Client: This site poses a mixed chemical problem. Leucine, proline, tyrosine and isoleucine make greasy patches across strands and loops, with lysines and glutamates close by. How can a small helical binder cover the oily parts and still answer the charges?

Consultant: That is the question to put to each edit. The target is a Peptidase A2 domain-containing protein from a Thermoprotei archaeon, and the chain shown may be only one of its domains. Everything here is computed, not measured: the structures are predicted, and each edit's effect is inferred from how a structure prediction model scores the interface.

Client: These are the two chains, the binder being a 64-residue minibinder.

Target sequence: MKILYKRNMPIVRIRVKGLKGEKEYEAYLDTGASKCLVPEKDAEEIGLPYAGDMEIITGTGKDYIKLYKAIVKFLNKEYTILIFGKNLPEQAAIKAIVGRDILDNYKICFNGKAKEIEISELH

Starting binder sequence: SSFPEALLDFNRKRALAKGKDRKAVRELAKELRKFWKSSSPEEQKTMRTFISDEDFQFLMNGGQ

The predicted pose of the binder on its target:
Amino acid sequence: MKILYKRNMPIVRIRVKGLKGEKEYEAYLDTGASKCLVPEKDAEEIGLPYAGDMEIITGTGKDYIKLYKAIVKFLNKEYTILIFGKNLPEQAAIKAIVGRDILDNYKICFNGKAKEIEISELH
Amino acid sequence: SSFPEALLDFNRKRALAKGKDRKAVRELAKELRKFWKSSSPEEQKTMRTFISDEDFQFLMNGGQ
Repeated sequence: MKILYKRNMPIVRIRVKGLKGEKEYEAYLDTGASKCLVPEKDAEEIGLPYAGDMEIITGTGKDYIKLYKAIVKFLNKEYTILIFGKNLPEQAAIKAIVGRDILDNYKICFNGKAKEIEISELH
Repeated sequence: SSFPEALLDFNRKRALAKGKDRKAVRELAKELRKFWKSSSPEEQKTMRTFISDEDFQFLMNGGQ
């Protein structure tokens, strides 16, 4: 399957479902992220069950990021997974990230010259 | 409140309690069990997706 870049970035539309609603995102595919990420305010709004905090190591020391249970729809498949909730600046170019929790299910080629993603499921 | 709100409260209280304040968690579990028993099979299927196997067994045992 081929997907064109959006705004010169590897972006795929996803749907995140909670107990109180759902939201759709143009999400950046980020192999540097272990888990998907949505804004914390959205996680609370759509009723993603809070699952505790995860310790992360930053350049300034220890920090914590909230975990939520979510149903994420990616390329017509649903994943019931723990995702990060973190608020981003309102002006941020992207609001959501797809991490290795989903991406590890696929063989992905990022074609920077053609500005497209070639993606296929692993068997 | 509602079934979704009761489940959200339960998850938050249980995560924050870390094995403490068992009475409050048991009371929320009793409330959830009432919602479960009064809900349709279709609603049960939807809500079940957001409940771990461990939490489901806890709810069915009356919070024991």

Consultant: That binder is the first template, and an edit is carried forward only if it is predicted to improve on the template. In the starting model, helix 1 rests P4, L7 and L8 on the target's L19. L8 also reaches target K20, G47 and P49, N11 sits on P49, R12 pairs with E44, and A15 meets Y50. From helix 3, M47 covers L19, T49 touches I71, and F50 spans G18, L19, P49 and I71.

Client: The first step is L8->M + I51->L. L8 is the helix 1 residue with the widest reach, and I51, in a loop, only grazes the target's K69. Should I expect this pair to leave binding intact, or change it?

Consultant: Change it, for the worse, by prediction. The model no longer places either residue with confidence, so there are no new contacts to read. Methionine is greasy but more flexible than leucine, which may suit this spot less well. The two edits can't be separated, and the template stays as it was.

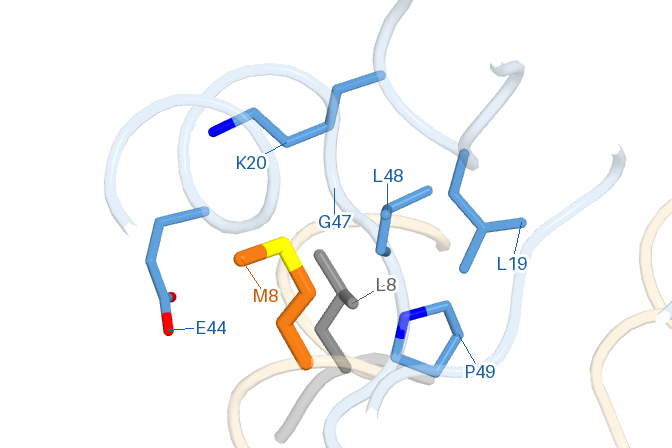
L8->M in close-up, with the old side chain gray, the new one orange and target residues including L19, K20 and P49 blue. Each close-up shows one of several predicted models, with close polar atoms joined by dashes; the discussion ignores those that don't recur across predictions.

Client: Next is L8->V + N11->V + S52->W. L8 covers L19, K20, G47 and P49, N11 rests on P49, and loop residue S52 lightly brushes K69. Does this reduce how well the binder holds onto the target?

Consultant: Yes, the predicted hold is reduced, and the template is kept. None of the three new side chains gets a trustworthy position. Valine is smaller than leucine, so position 8 may fill its space less well, but three edits at once leave the blame unassigned.

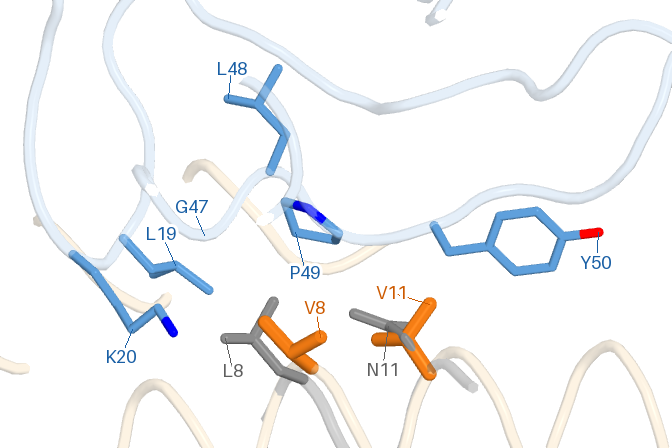
L8->V and N11->V in close-up, near target residues L19, G47, P49 and Y50.

Client: Then P4->E + R12->N, both in helix 1. P4 lies against L19, and R12 holds a salt bridge with the target's E44. Does this pair improve complementarity at the interface?

Consultant: No, binding is predicted to worsen, and the template stands. The model is unsure where both new residues go. The likely cost is chemical: glutamate puts a charge where proline met a greasy leucine, and asparagine has no positive charge to offer E44. Which loss matters more is unknown.

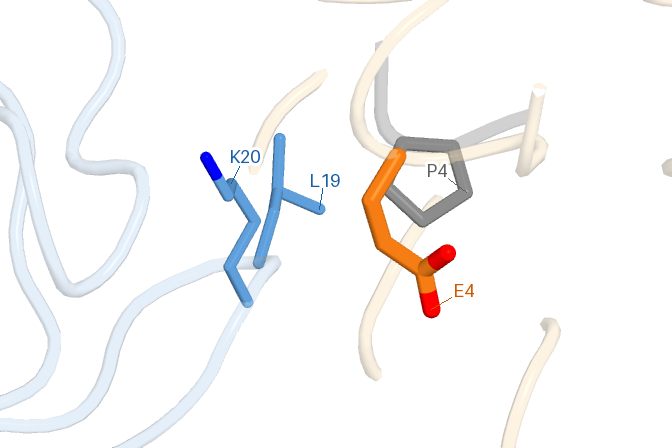
P4->E in close-up, near target residues L19 and K20.

Client: Now a single edit, F3->P, near the start of helix 1. F3 has no steady contact with the target. Would swapping the template for this variant improve our hit?

Consultant: No, it's a predicted setback, so F3 stays. The proline isn't confidently placed either. With no contact lost, the interface doesn't explain the result. Proline does restrict the backbone, so an effect on the binder's own fold is possible, though unproven.

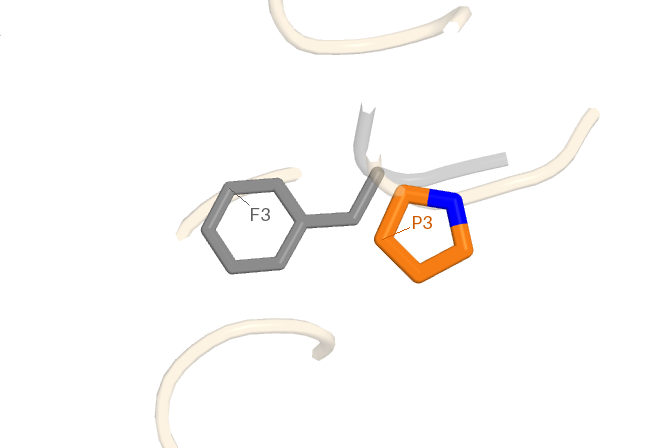
F3->P in close-up, with no target residue close enough to be drawn.

Client: The next step is N11->L + R33->L. N11 is the polar helix 1 residue on P49, while R33, in helix 2, touches nothing on the target. Would this make the binder better?

Consultant: Probably, yes, and by a large predicted margin. Both edits join the template. L11 still sits on P49, now with a greasy side chain against a greasy partner, a likely reason for the gain. Nearby, the binder's A15 adds A51 and its L16 picks up Y50. R33->L still makes no contact, but its share can't be ruled out.

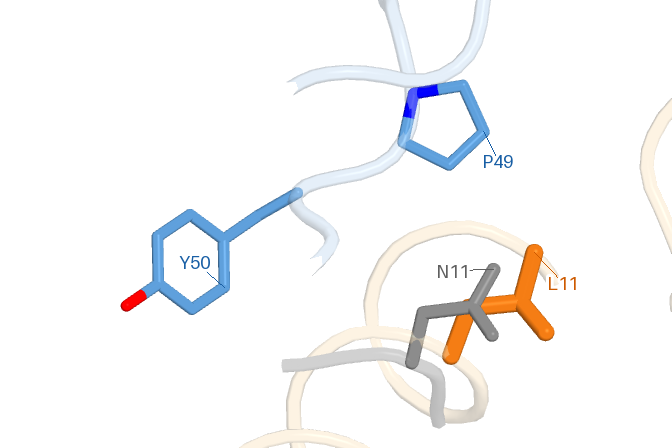
N11->L in close-up, near target residues P49 and Y50.

Client: On that new template, the edit is L7->I in helix 1, where L7 lies on L19. Pick the right word for the variant's predicted binding: stronger or weaker?

Consultant: Weaker, by a wide margin, so L7 is retained. I7 still touches L19, but A15 loses Y50 and A51, L16 loses Y50, and F50 shifts onto the target's A70. Isoleucine is as greasy as leucine but differently branched, so shape is the likely issue. How that disturbs residues farther along the helix isn't clear from the contacts.

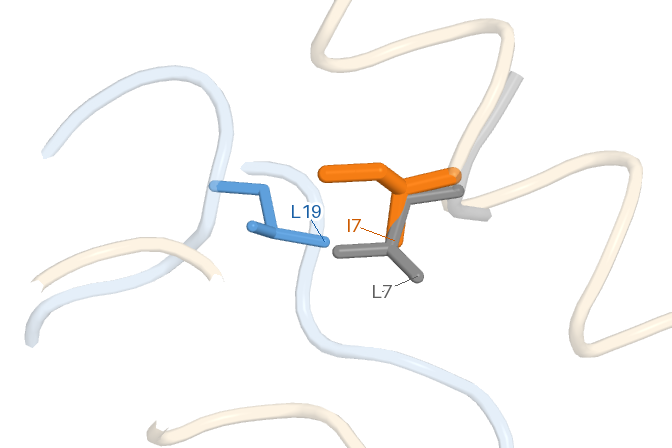
L7->I in close-up, near target residue L19.

Client: Turning to helix 3, the edit is T49->R. T49 is a small polar residue resting on I71. Should I expect it to leave binding to the target intact, or change it?

Consultant: Change it, for the better, in the model's estimate. R49 enters the template. It keeps the contact with I71 and adds a salt bridge with the target's E78. Since this edit was made alone, the gain belongs to it, and the new pairing of opposite charges is the probable reason.

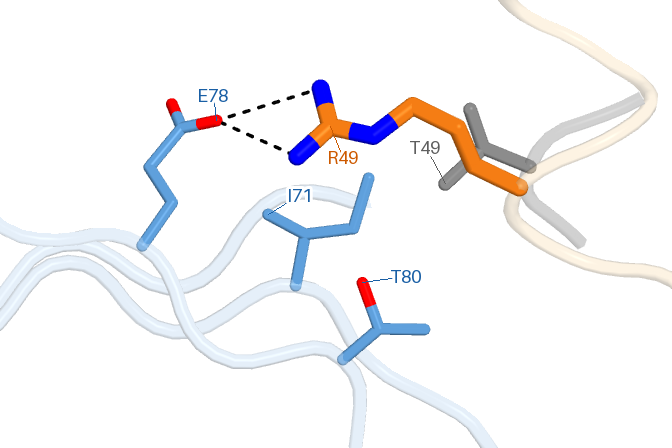
T49->R in close-up, near target residues I71, E78 and T80.

Client: Back to helix 1 for L8->I, with L8 still spread over L19, K20, G47 and P49. Does this reduce how well the binder holds on?

Consultant: No, the predicted hold is essentially unaffected, and with no gain the template keeps L8. I8 still meets L19, K20 and G47 but gives up P49. Isoleucine matches leucine in size and greasiness, which may be why this position accepts it.

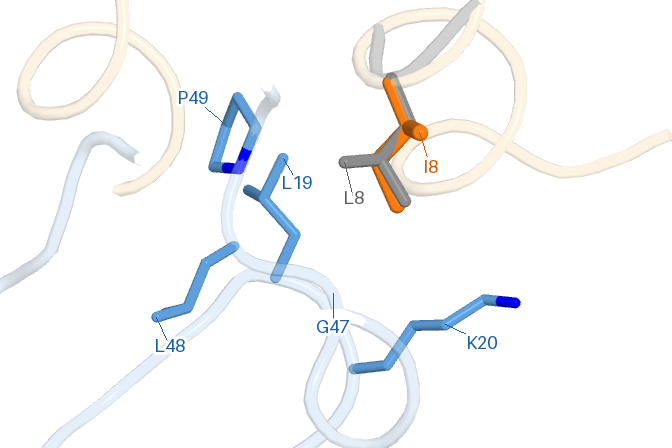
L8->I in close-up, near target residues L19, K20, G47 and P49.

Client: The next step is E5->D + S39->L. E5 is in helix 1 and S39 in a loop, and neither has a steady contact with the target. Does the pair improve complementarity?

Consultant: Yes, binding is predicted to improve, and both edits are carried forward. D5 now forms a salt bridge with the target's K20, which E5 did not do despite having the same charge. That pairing is the likeliest source of the gain. L39 still touches nothing, so its contribution stays open.

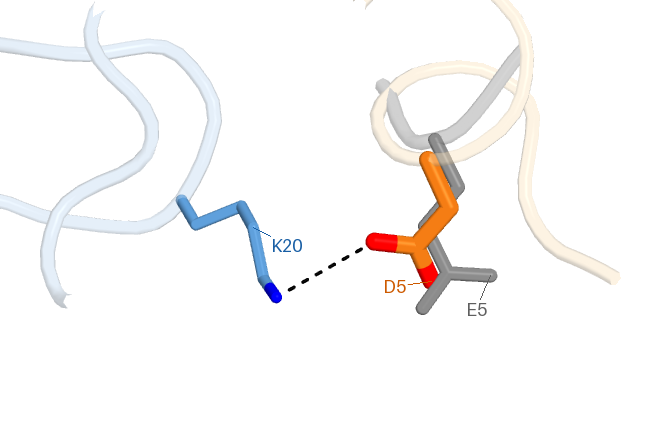
E5->D in close-up, near target residue K20.

Client: Now L8->V + L11->Y + S52->A. L8 covers L19, K20, G47 and P49, L11 sits on P49, and S52 just grazes K69. Would swapping the template for this variant improve our hit?

Consultant: No, it's a large predicted setback, and the template is unchanged. V8 keeps only L19 and G47. Y11 remains on P49 and A52 still skims K69, but A15 loses A51 and L16 loses Y50. The smaller valine and the bulkier, partly polar tyrosine could each contribute, and this step can't divide the damage.

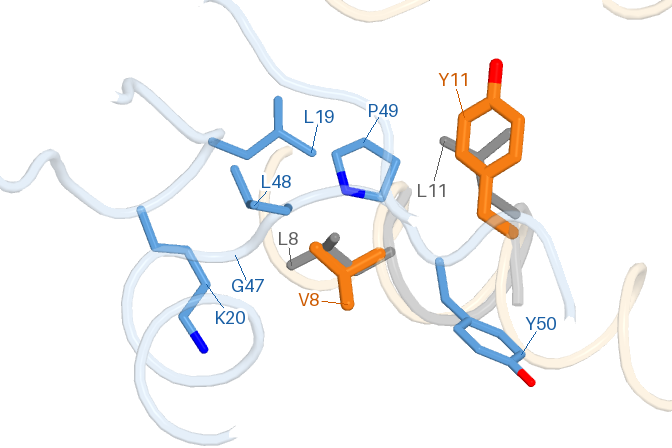
L8->V and L11->Y in close-up, near target residues L19, G47, P49 and Y50.

Client: What about L8->A by itself, replacing that same broad contact with L19, K20, G47 and P49? Would it make the binder better?

Consultant: Probably not; it looks far worse by prediction, and L8 remains. A8 manages only a faint touch on L19. Alanine is too short to cover what leucine covered, and because this is a single edit, the loss can be pinned on position 8.

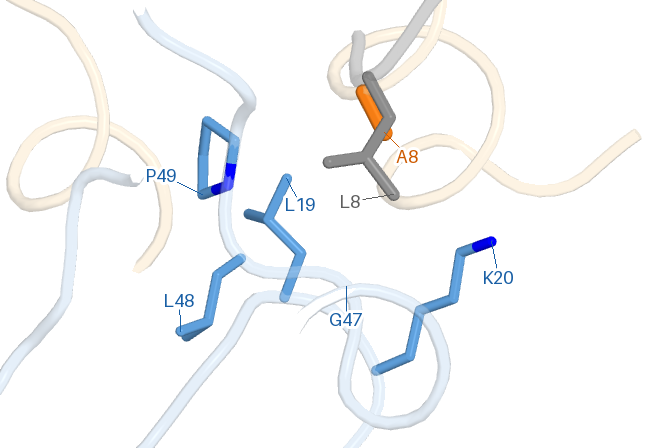
L8->A in close-up, near target residues L19, K20, G47 and P49.

Client: Next is R12->H. In the current template, R12 pairs with E44 and also lies against Y50. Is the variant's predicted binding stronger or weaker?

Consultant: Neither; the two are about equal, so R12 stays. H12 keeps Y50 but loses the salt bridge with E44. The inference is that this bridge adds little to the prediction, while contact with the tyrosine may be the part worth keeping.

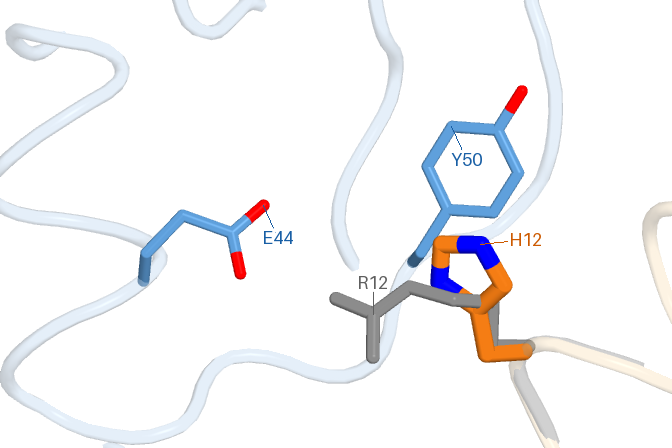
R12->H in close-up, near target residues E44 and Y50.

Client: Then L7->E + L16->W, both in helix 1. L7 rests on L19 and L16 on Y50. Should I expect binding to stay intact, or change?

Consultant: Change, and much for the worse, as predicted. The template holds. Neither new side chain can be located reliably. A charged glutamate is a poor match for greasy L19, and tryptophan is much bulkier than leucine. Either could be responsible.

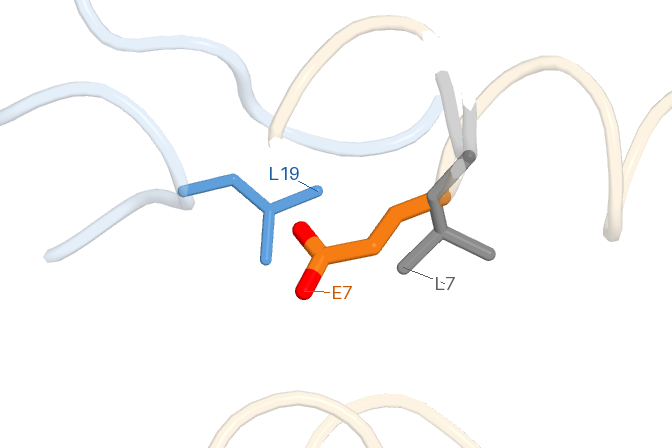
L7->E in close-up, near target residue L19.

Client: The next step is D5->E + A15->I. D5 holds its salt bridge with K20, and A15 touches Y50 and A51. Does the pair reduce the binder's hold?

Consultant: No, the predicted hold is about the same, so neither edit is adopted. E5 only skims K20, I15 keeps both Y50 and A51, and L16 loses Y50. The weaker charge pairing may be offset by the larger greasy side chain, but the contacts alone don't settle that.

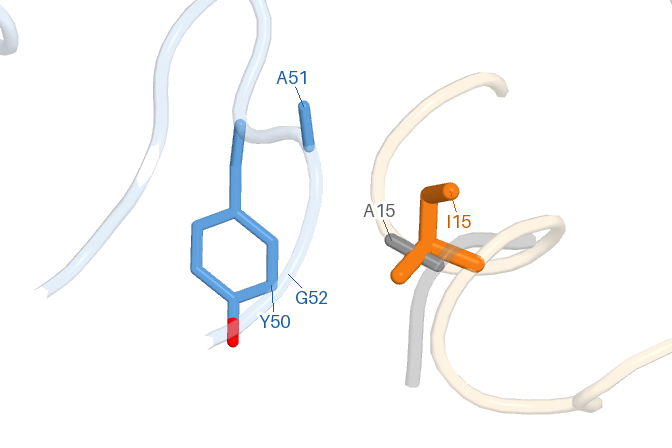
A15->I in close-up, near target residues Y50, A51 and G52.

Client: Now D9->E + R12->K + T46->E. R12 pairs with E44 and lies on Y50, while D9 in helix 1 and T46 in helix 3 have no steady contact with the target. Does this improve complementarity?

Consultant: Yes, binding is predicted to improve, and all three edits enter the template. E46 gains a salt bridge with the target's K17, the most plausible reason. K12 keeps Y50 but lets go of E44, and E9 still touches nothing. The edits came together, so E46 can't claim sole credit.

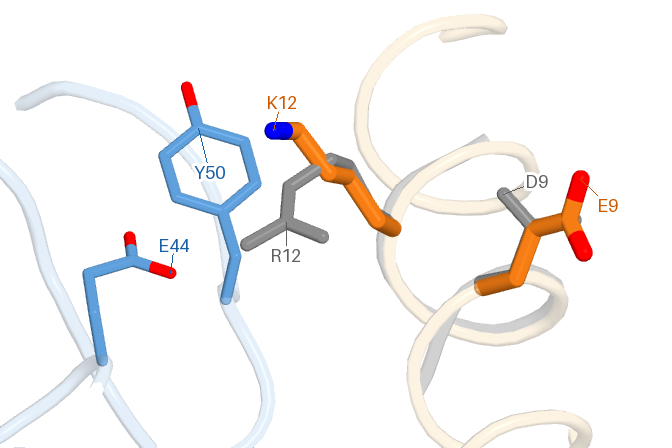
R12->K and D9->E in close-up, near target residues E44 and Y50.

Client: Next, F3->P + E27->K. F3 in helix 1 and E27 in helix 2 both lack steady target contacts. Would swapping the template for this variant improve our hit?

Consultant: No, it's a predicted setback, and the template is unchanged. Neither new residue touches the target, so the contacts offer no explanation. F3->P was also predicted worse when made alone, which hints that proline is unwelcome there.

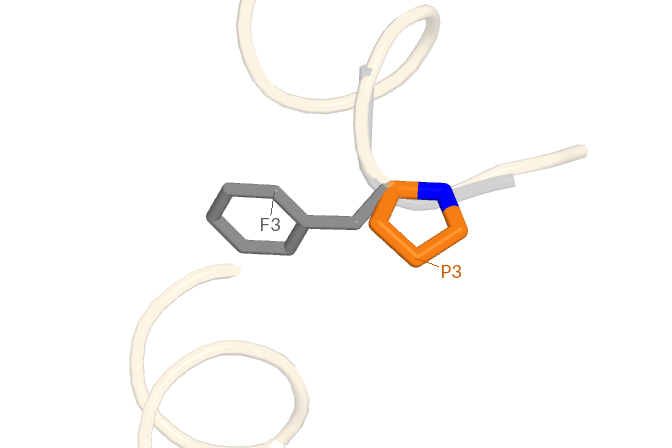
F3->P in close-up, with no target residue close enough to be drawn.

Client: Which design, then, is the overall best?

Consultant: The template as it now stands, predicted far better than the start. It carries E5->D, D9->E, N11->L, R12->K, R33->L, S39->L, T46->E and T49->R.

Final binder sequence: SSFPDALLEFLKKRALAKGKDRKAVRELAKELLKFWKSLSPEEQKEMRRFISDEDFQFLMNGGQ

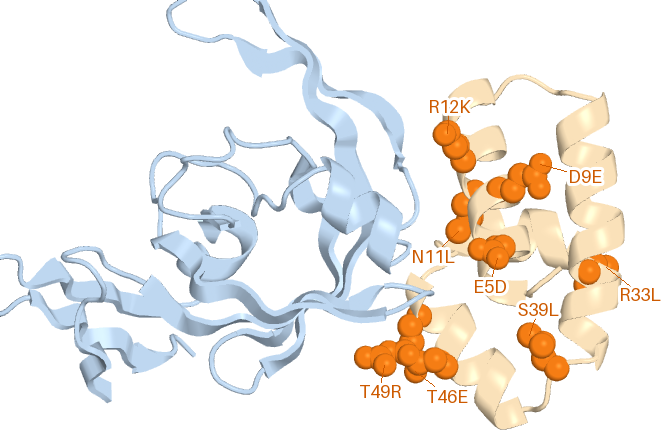
The whole final complex, with the target pale blue, the binder pale orange and the side chains that differ from the start as orange spheres.

Client: What does this target want from a binder?

Consultant: The predictions favor a greasy helix 1 face with charges placed around it. Position 7 wants leucine over L19; even isoleucine is predicted to cost a lot. Position 8 wants a full-sized greasy side chain, leucine or isoleucine. Alanine is too small, and valine appeared only in losing combinations. At position 11, leucine on P49 came with the largest gain, though alongside R33->L, while valine and tyrosine featured only in mixed steps that lost.

Around that core, the modelled charge pairs are D5 with K20, E46 with K17 and R49 with E78. Only R49 was tested alone, and it also sits near K17, a like charge that may offset some of its benefit. Position 12 looks tolerant: histidine or lysine can lie on Y50 without the E44 bridge. A15 and L16 add contacts with Y50, and M47 and F50 cover greasy surface in helix 3, though neither was varied.

The predictions advise against proline at position 3, and against trimming the side chain at position 8. They also give reason to be wary of a negative charge facing L19, since glutamate at position 4 or 7 appeared only in steps that lost.